Recognition of Pseudomonas GroES by an antibody Fv

The starting design was an antibody Fv that sat against several loops and neighbouring strands of the Pseudomonas co-chaperonin GroES, using both variable domains. Every structure and outcome described here was computed, and none rests on a binding measurement.

Target sequence: MKLRPLHDRVVIRRSEEETKTAGGIVLPGSAAEKPNRGEIVAVGTGRVLDNGEVRALAVKVGDKVVFGPYSGSNTVKVDGEDLLVMSENEILAVVEG

Starting design: VH: EVKLVESGGDLVKPGGSLKLSCAASGFTFDDFAMSWVRQTPDKRLEWVATITQKGADTYYPDSVKGRFTISRDNAKNTLYLQIDSLKSEDTAIYFCARVPNRDSGSYWGQGTSVTVSS VL: DIVMTQSPATLSVTPGDRVSLSCRASQTIEFLLHWYQQKSHESPRLLIKFASTRISGIPSRFSGSGSGSDFTLSINSVEPEDVGVYYCQNFYRVPETFGGGTKLEIK

Co-folded model of the target and the binder:
């Protein structure tokens, strides 16, 4: 099963973070909170503007993205996996490189 | 022209309450998360609340959690801050601020002054 | 909470000088840092969002750089109108936190 976001919505798989010391040891009991990063796994068809035209989204499936601490994201469970659904304008950047 | 105008600041005694308001114009209000940030007399800035675009989620630092309540009325383009159980350390200028996003910047109002004194 | 440390506390300069203002975060905030200018008797004004993106209308002499935990606001030729206090802001995690500010003065 896959989630099909509407209009300007995107679906994001949130990244996991592994915290290590200089010696490569994961810090117990102080594991970092999940970063505000993820990979886009689905995109809507575009933002419907007030005049009825559809503006294409600036992101695509496979993009690695950064979002803010207040992004209006909601977790949706699909096939036992928690995914984020948010408007494209909650995405702050695509990580390139 | 983006404009934010705060009101409701006053001189109050410890334990008192105030409700601050912020009138917004010049932008689509419900497209933006909104914040309150205060500046204490020593000129330090302290974030005190954020509310999401539709008001579904609110956020506070531990220093004000349980005492401060942020809300918004998108039909009136108005942001509110209810501040209860006021302490002397809450003395500050309170600014209404639009949260920036990828495409848009932040704007702050001129602030409203709250003084908590016995 | 993420502690934002700004240095120096005060910077006294001559017009035309190139200056750099430092902001350090106690842990990584990636690039989610904002820079503000506050002139006397005014509210703070956003200069730079997301570490390096200059806001429309801000003069090109202002630039931001850095990522992770070390950030710099640069003014490549200070003008008298730049007098004020400059703040950095963590926008990575709740609670948002500000640095203590750097006061820029003209000699």
């Amino acid at each position: 099963m896959k989630l099909r976001p509407l209009h300007d919505r995107v679906v994001i798989r949130r990244s996991e973070e592994e915290t290590k010391t200089a010696g490569g040891i994961v810090l117990p009991g102080s594991a970092a909170e999940k970063p505000n990063r993820g990979e886009i796994v689905a995109v809507g068809t575009g933002r419907v503007l007030d005049n009825g035209e559809v503006r294409a989204l600036a992101v695509k499936v496979g993009d690695k993205v950064v979002f803010g601490p207040y992004s209006g994201s909601n977790t949706v469970k699909v096939d036992g996996e928690d995914l984020l659904v948010m408007s494209e304008n909650e995405i702050l950047a695509v990580v390139e490189g | 022209e983006v404009k934010l105008v705060e009101s409701g600041g006053d001189l109050v005694k410890p334990g008192g309450s105030l409700k601050l308001s912020c009138a917004a114009s010049g932008f689509t209000f419900d497209d933006f998360a909104m914040s309150w940030v205060r500046q204490t007399p020593d000129k330090r800035l302290e974030w005190v609340a954020t509310i999401t675009q539709k008001g579904a989620d609110t956020y506070y630092p531990d220093s004000v959690k349980g005492r401060f309540t942020i809300s918004r009325d998108n039909a009136k383009n108005t942001l509110y801050l209810q501040i209860d159980s006021l302490k002397s350390e809450d003395t500050a200028i309170y600014f209404c601020a639009r949260v920036p996003n990828r495409d848009s910047g932040s704007y702050w109002g001129q602030g409203t002054s709250v003084t908590v004194s016995s | 909470d993420i502690v934002m440390t700004q240095s120096p506390a005060t910077l006294s300069v001559t017009p035309g000088d190139r200056v750099s203002l430092s902001c350090r975060a106690s842990q990584t905030i990636e690039f989610l840092l904002h820079w503000y200018q506050q002139k006397s008797h005014e509210s703070p004004r956003l200069l730079i969002k997301f570490a390096s993106t200059r806001i429309s209308g801000i003069p090109s002499r202002f630039s931001g750089s850095g990522s992770g935990s070390d950030f710099t606001l640069s003014i490549n030729s200070v003008e008298p109108e730049d007098v004020g206090v400059y703040y950095c802001q963590n926008f990575y995690r709740v609670p948002e936190t500000f640095g203590g500010g750097t006061k820029l003065e003209i000699k």

Binder residues carry the prefix H: or L: for the heavy or light chain and are numbered sequentially along each, while target residues have no prefix. The target's Y70 lay among H:T50, H:Y59, L:F91, L:V94 and L:E96. A hydrophobic patch of V66, L92 and A93 met L:F31, L:L32 and L:F50, and salt bridges reached E33, R37 and E88. Each mutant was built on the current lead, initially this design, and compared with it.

The first mutant changed E to A at position L:30, where the glutamate formed a salt bridge with R37, and E to D at position L:96, where it lay against Y70 and hydrogen bonded to it. The modelled interaction got weaker. The aspartate kept both kinds of contact, but the alanine made no lasting one. Leaving R37 without a partner was a plausible cost, although the shorter acid may also have contributed.

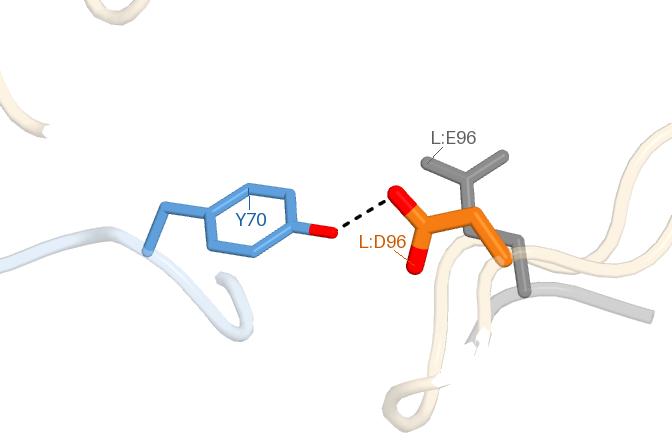
The E to D edit at position L:96 beside target Y70, with the old side chain in gray, the new one in orange and the target in blue. Throughout, dashed lines are the polar contacts of just the one model drawn; only those that persist from model to model count as bonds in the text.

The same partner of R37 went from E to L at position L:30, along with L to I at position L:32, which rested on target L92. The modelled interaction stayed about the same, and the lead was retained. The new leucine lay against R37 and V66, the isoleucine still met L92, and H:D103 gained a salt bridge with R55. These contacts may have made up for the lost ion pair.

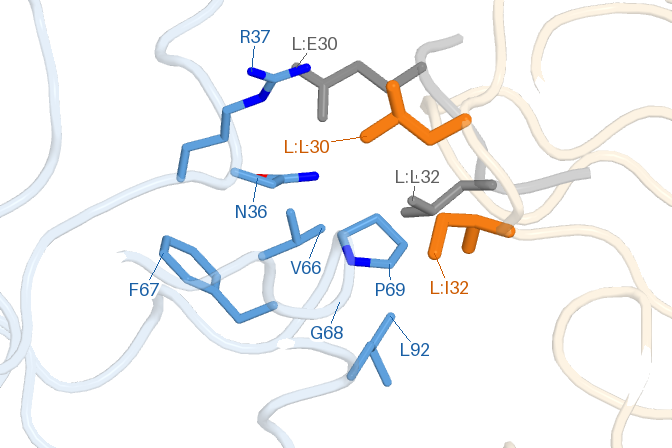
The edits E to L at position L:30 and L to I at position L:32, with target R37, V66 and L92.

Next came D to Q at position H:31, which only grazed R47, and T to E at position H:50, which sat against Y70. The modelled interaction became much weaker, and the complex could not be placed reliably. A longer, charged side chain may have been hard to accommodate beside the tyrosine ring, though the removal of an acid near R47 was not tested separately.

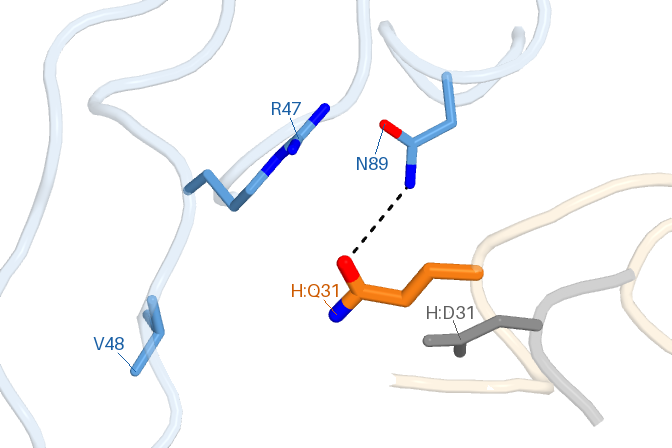
The D to Q edit at position H:31, with target R47, V48 and N89.

Another mutant replaced that neighbour of Y70, T to F at position H:50, and changed R to H at position L:93, whose arginine held E33 through a salt bridge and a backbone hydrogen bond. A weaker modelled interaction followed, again with an uncertain binding geometry. Phenylalanine could have crowded Y70, while histidine, shorter and mostly neutral, would be a poor partner for a glutamate.

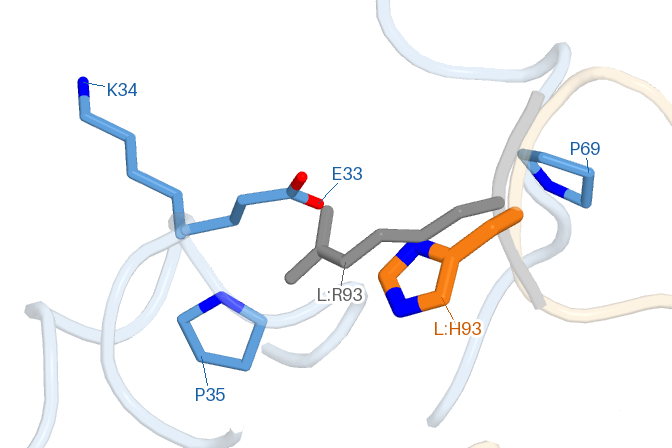
The R to H edit at position L:93, with target E33, K34, P35 and P69.

The edits L to Y at position L:32 and Y to R at position L:92 replaced a contact with target L92 and a residue whose backbone hydrogen bonded to N36. The modelled interaction was essentially unchanged, so neither was kept. The new tyrosine stayed on L92 and hydrogen bonded to the F67 backbone, while the arginine only brushed N36 and P69. L:F91, L:V94 and L:E96 lost their packing against Y70, suggesting that gains and losses cancelled.

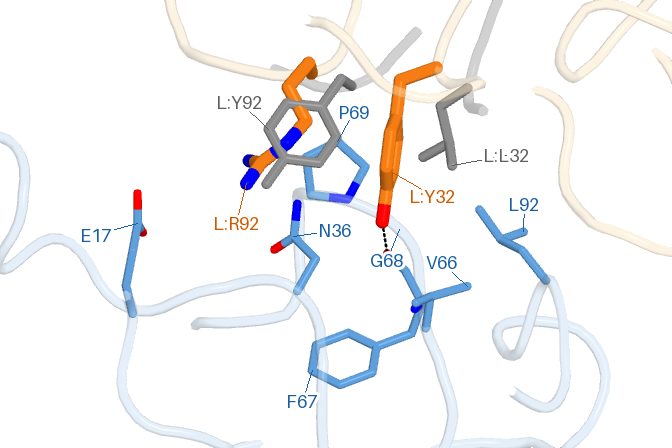
The edits L to Y at position L:32 and Y to R at position L:92, with target N36, F67, P69 and L92.

In the heavy chain, D to P at position H:57, which had no stable contact, was combined with R to S at position H:102, which formed a salt bridge with E88 and leaned on L92. The modelled interaction got stronger, and this mutant became the current lead. The proline settled against S73. The serine lay against N89 and L92 and hydrogen bonded to the backbone of N89 and I91. A small residue may have let CDR-H3 fit closely against the target's main chain, and proline may have steadied CDR-H2.

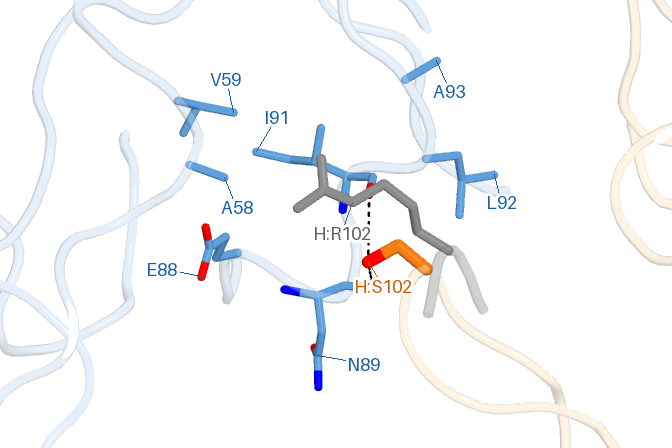
The R to S edit at position H:102, with target E88, N89, I91 and L92.

The residues flanking that serine, both resting on N89, were changed by N to D at position H:101 and D to T at position H:103. This weakened the modelled interaction. The new aspartate still met N89, but the threonine scarcely reached it. The looser contact may have mattered, as may moving a negative charge along a loop that faced the acidic E88 and E90.

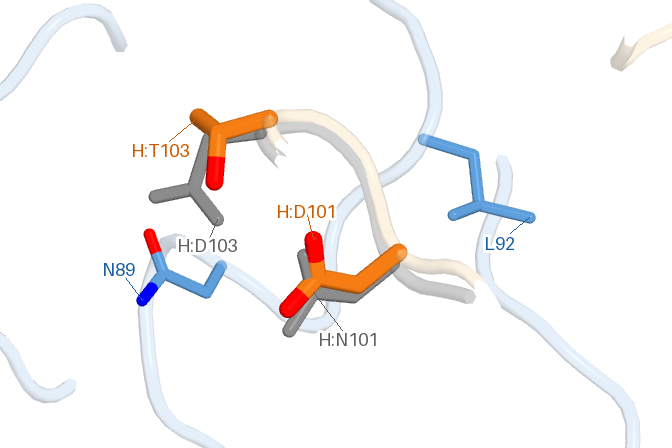
The edits N to D at position H:101 and D to T at position H:103, with target N89 and L92.

The following mutant carried K to R at position H:54, which had no persistent target contact, and Y to F at position L:92, whose backbone hydrogen bonded to N36. The modelled interaction grew stronger, and both edits passed into the current lead. The arginine just reached N74, and the phenylalanine lightly touched N36 and P69 without the earlier hydrogen bond. Such faint contacts did not explain the gain.

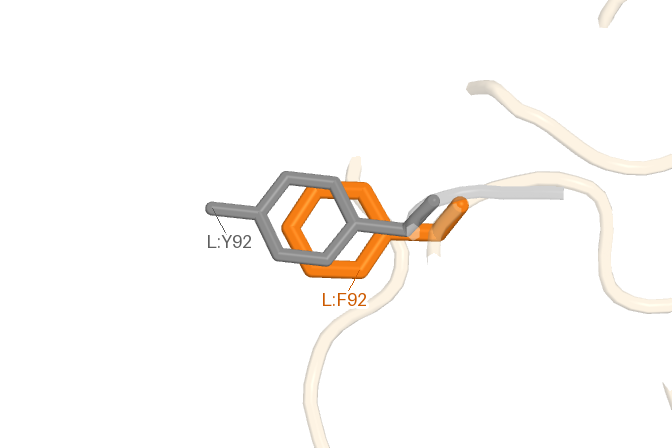
The Y to F edit at position L:92, with no target residue close enough to be drawn.

Then Q to Y at position H:53, in marginal contact with E90, was paired with R to K at position L:93, the salt bridge partner of E33. The modelled interaction came out weaker. Yet the tyrosine hydrogen bonded to E90 and the lysine preserved the salt bridge, so the contacts offered no clear reason.

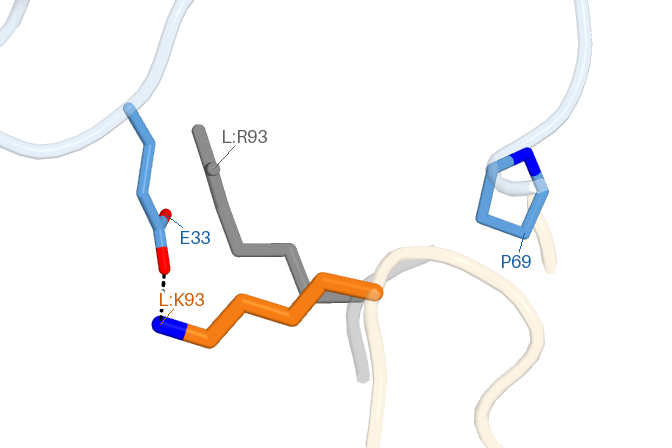
The R to K edit at position L:93, with target E33 and P69.

A further mutant changed Y to V at position H:59, which lay against Y70, and D to E at position H:103, which lay against N89. The modelled interaction was far weaker, with no dependable arrangement of the partners. Valine probably could not replace the broad face of an aromatic ring, and the longer acid may have disturbed CDR-H3.

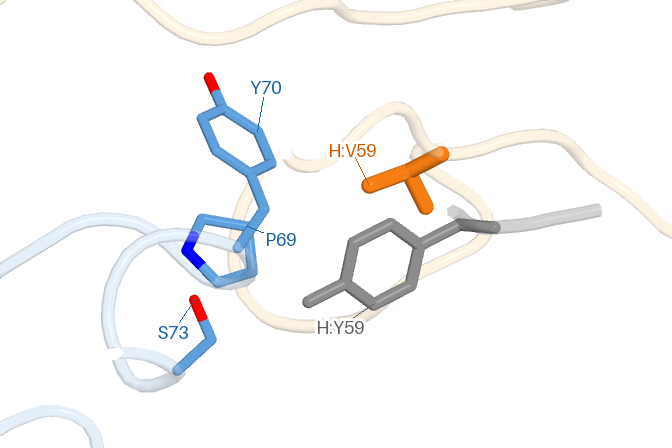
The Y to V edit at position H:59, with target P69, Y70 and S73.

Two residues touching Y70 were then edited together, Y to E at position H:59 and E to D at position L:96, the latter also its hydrogen bond partner. Here the modelled interaction weakened sharply and the binding mode was uncertain. The aspartate had kept its contacts in the first mutant, so suspicion fell more on trading the H:59 ring for a charge.

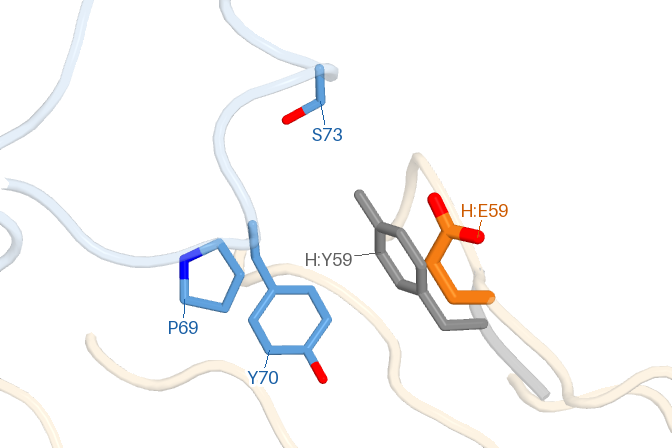
The Y to E edit at position H:59, with target P69, Y70 and S73.

The next edits were T to L at position H:50, whose threonine now hydrogen bonded to Y70 as well as resting on it, and Q to R at position H:53, at the fringe of E90. The result was a much weaker modelled interaction without a trustworthy placement. Like glutamate and phenylalanine before it, leucine was larger than threonine and lacked its hydroxyl. This suggested a tight space beside Y70, although each replacement had a companion edit.

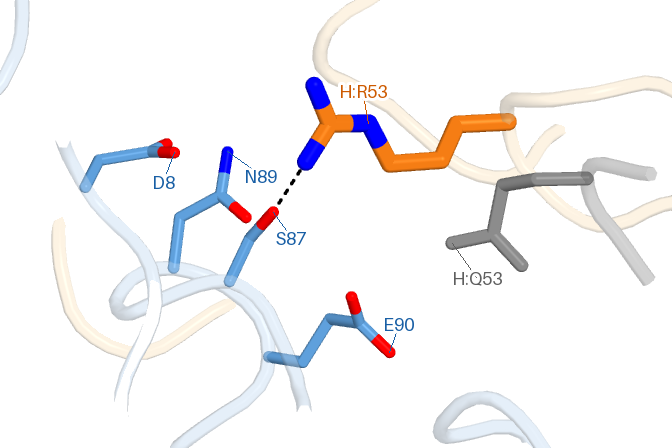
The Q to R edit at position H:53, with target D8, S87, N89 and E90.

In CDR-H3, S to R at position H:102 replaced the serine bonded to the N89 and I91 backbone, and D to T at position H:103 altered a contact with N89. The modelled interaction got weaker. The arginine regained E88 and still bonded to the backbone, but no longer lay against L92. The threonine hydrogen bonded to N89, H:D31 formed a salt bridge with R47, and L:R93 pressed against E33. Added polar contacts thus did not ensure a gain, perhaps because serine fitted better or because the H:103 aspartate was missed.

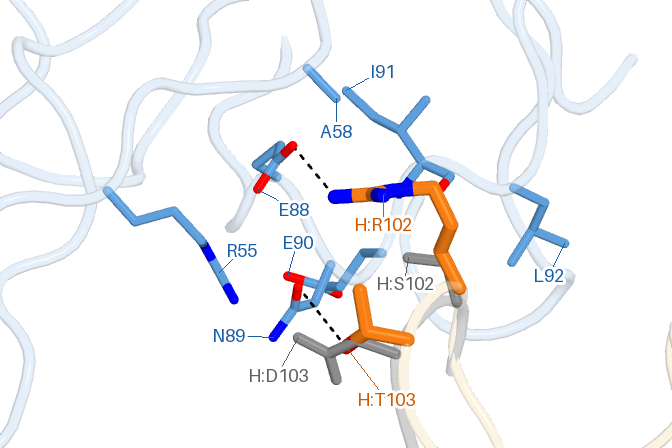
The edits S to R at position H:102 and D to T at position H:103, with target E88, N89, I91 and L92.

Another mutant combined A to P at position H:33, which had no lasting contact, with F to W at position L:91, which lay over P69 and Y70. The modelled interaction became stronger, making this the current lead. The tryptophan extended the contact to G68 and the proline grazed Y70, while L:L32 lost its packing with target L92. The larger ring probably covered the loop more fully, since glycine leaves the backbone exposed, though the proline may have shared the credit.

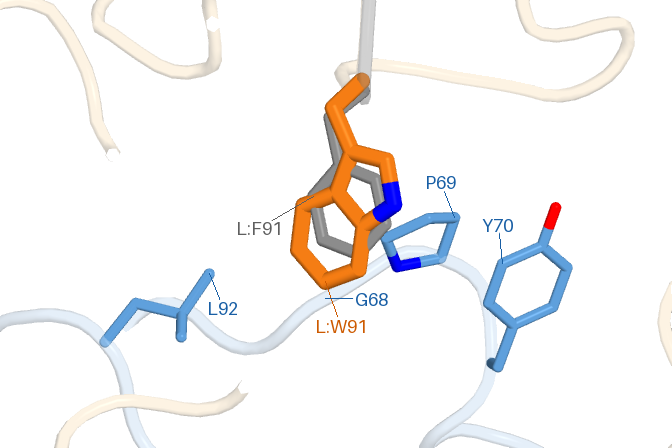
The F to W edit at position L:91, with target G68, P69, Y70 and L92.

The edits N to D at position H:101, against N89, and R to H at position L:93, paired with E33, were also tried together. They left the modelled interaction weaker. The aspartate stayed on N89, but the histidine lost the salt bridge and merely skimmed P69. Losing that bridge or adding an acid near E88 could each have been responsible.

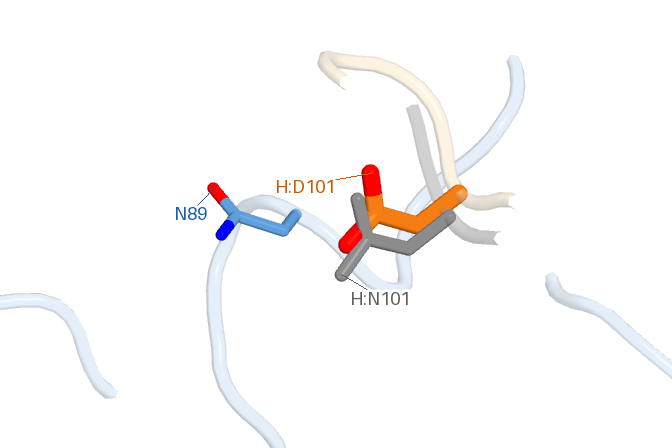
The N to D edit at position H:101 beside target N89.

The best design was the lead carrying H:P33, H:R54, H:P57, H:S102, L:W91 and L:F92. Its modelled interaction was far stronger than that of the start, and its interface was predicted with confidence. In this complex H:R54 hydrogen bonded to N74, and H:D103 both hydrogen bonded to N89 and formed a salt bridge with R47.

Final design: VH: EVKLVESGGDLVKPGGSLKLSCAASGFTFDDFPMSWVRQTPDKRLEWVATITQRGAPTYYPDSVKGRFTISRDNAKNTLYLQIDSLKSEDTAIYFCARVPNSDSGSYWGQGTSVTVSS VL: DIVMTQSPATLSVTPGDRVSLSCRASQTIEFLLHWYQQKSHESPRLLIKFASTRISGIPSRFSGSGSGSDFTLSINSVEPEDVGVYYCQNWFRVPETFGGGTKLEIK

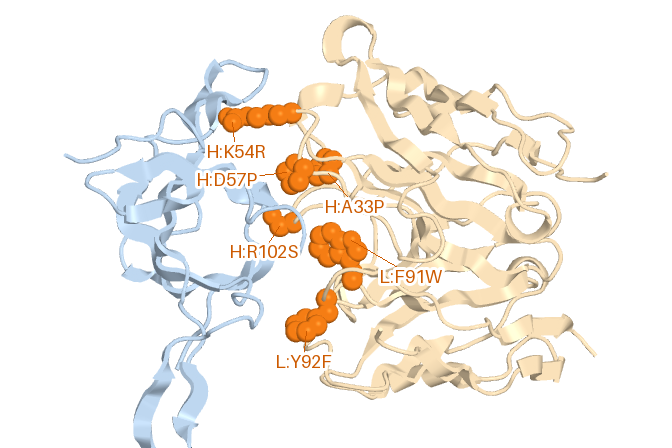
The whole final complex, with the target in pale blue, the binder in pale orange and the side chains that differ from the start as orange spheres.

For this target, the predictions favored enclosing the G68 to Y70 loop with a broad aromatic at L:91, tyrosine at H:59, valine at L:94, and threonine at H:50 and glutamate at L:96 as hydrogen bond partners. They favored serine at H:102 against the N89 and I91 backbone, flanked by asparagine and aspartate, and phenylalanines at L:31 and L:50 over the hydrophobic patch around L92. At the rim they favored proline at H:57 against S73 and arginine at L:93 for E33, while R37 accepted glutamate or leucine at L:30. Because edits came in pairs, these preferences remained inferences. The changes most clearly disfavored were a larger side chain at H:50 and loss of the ring at H:59, both beside Y70.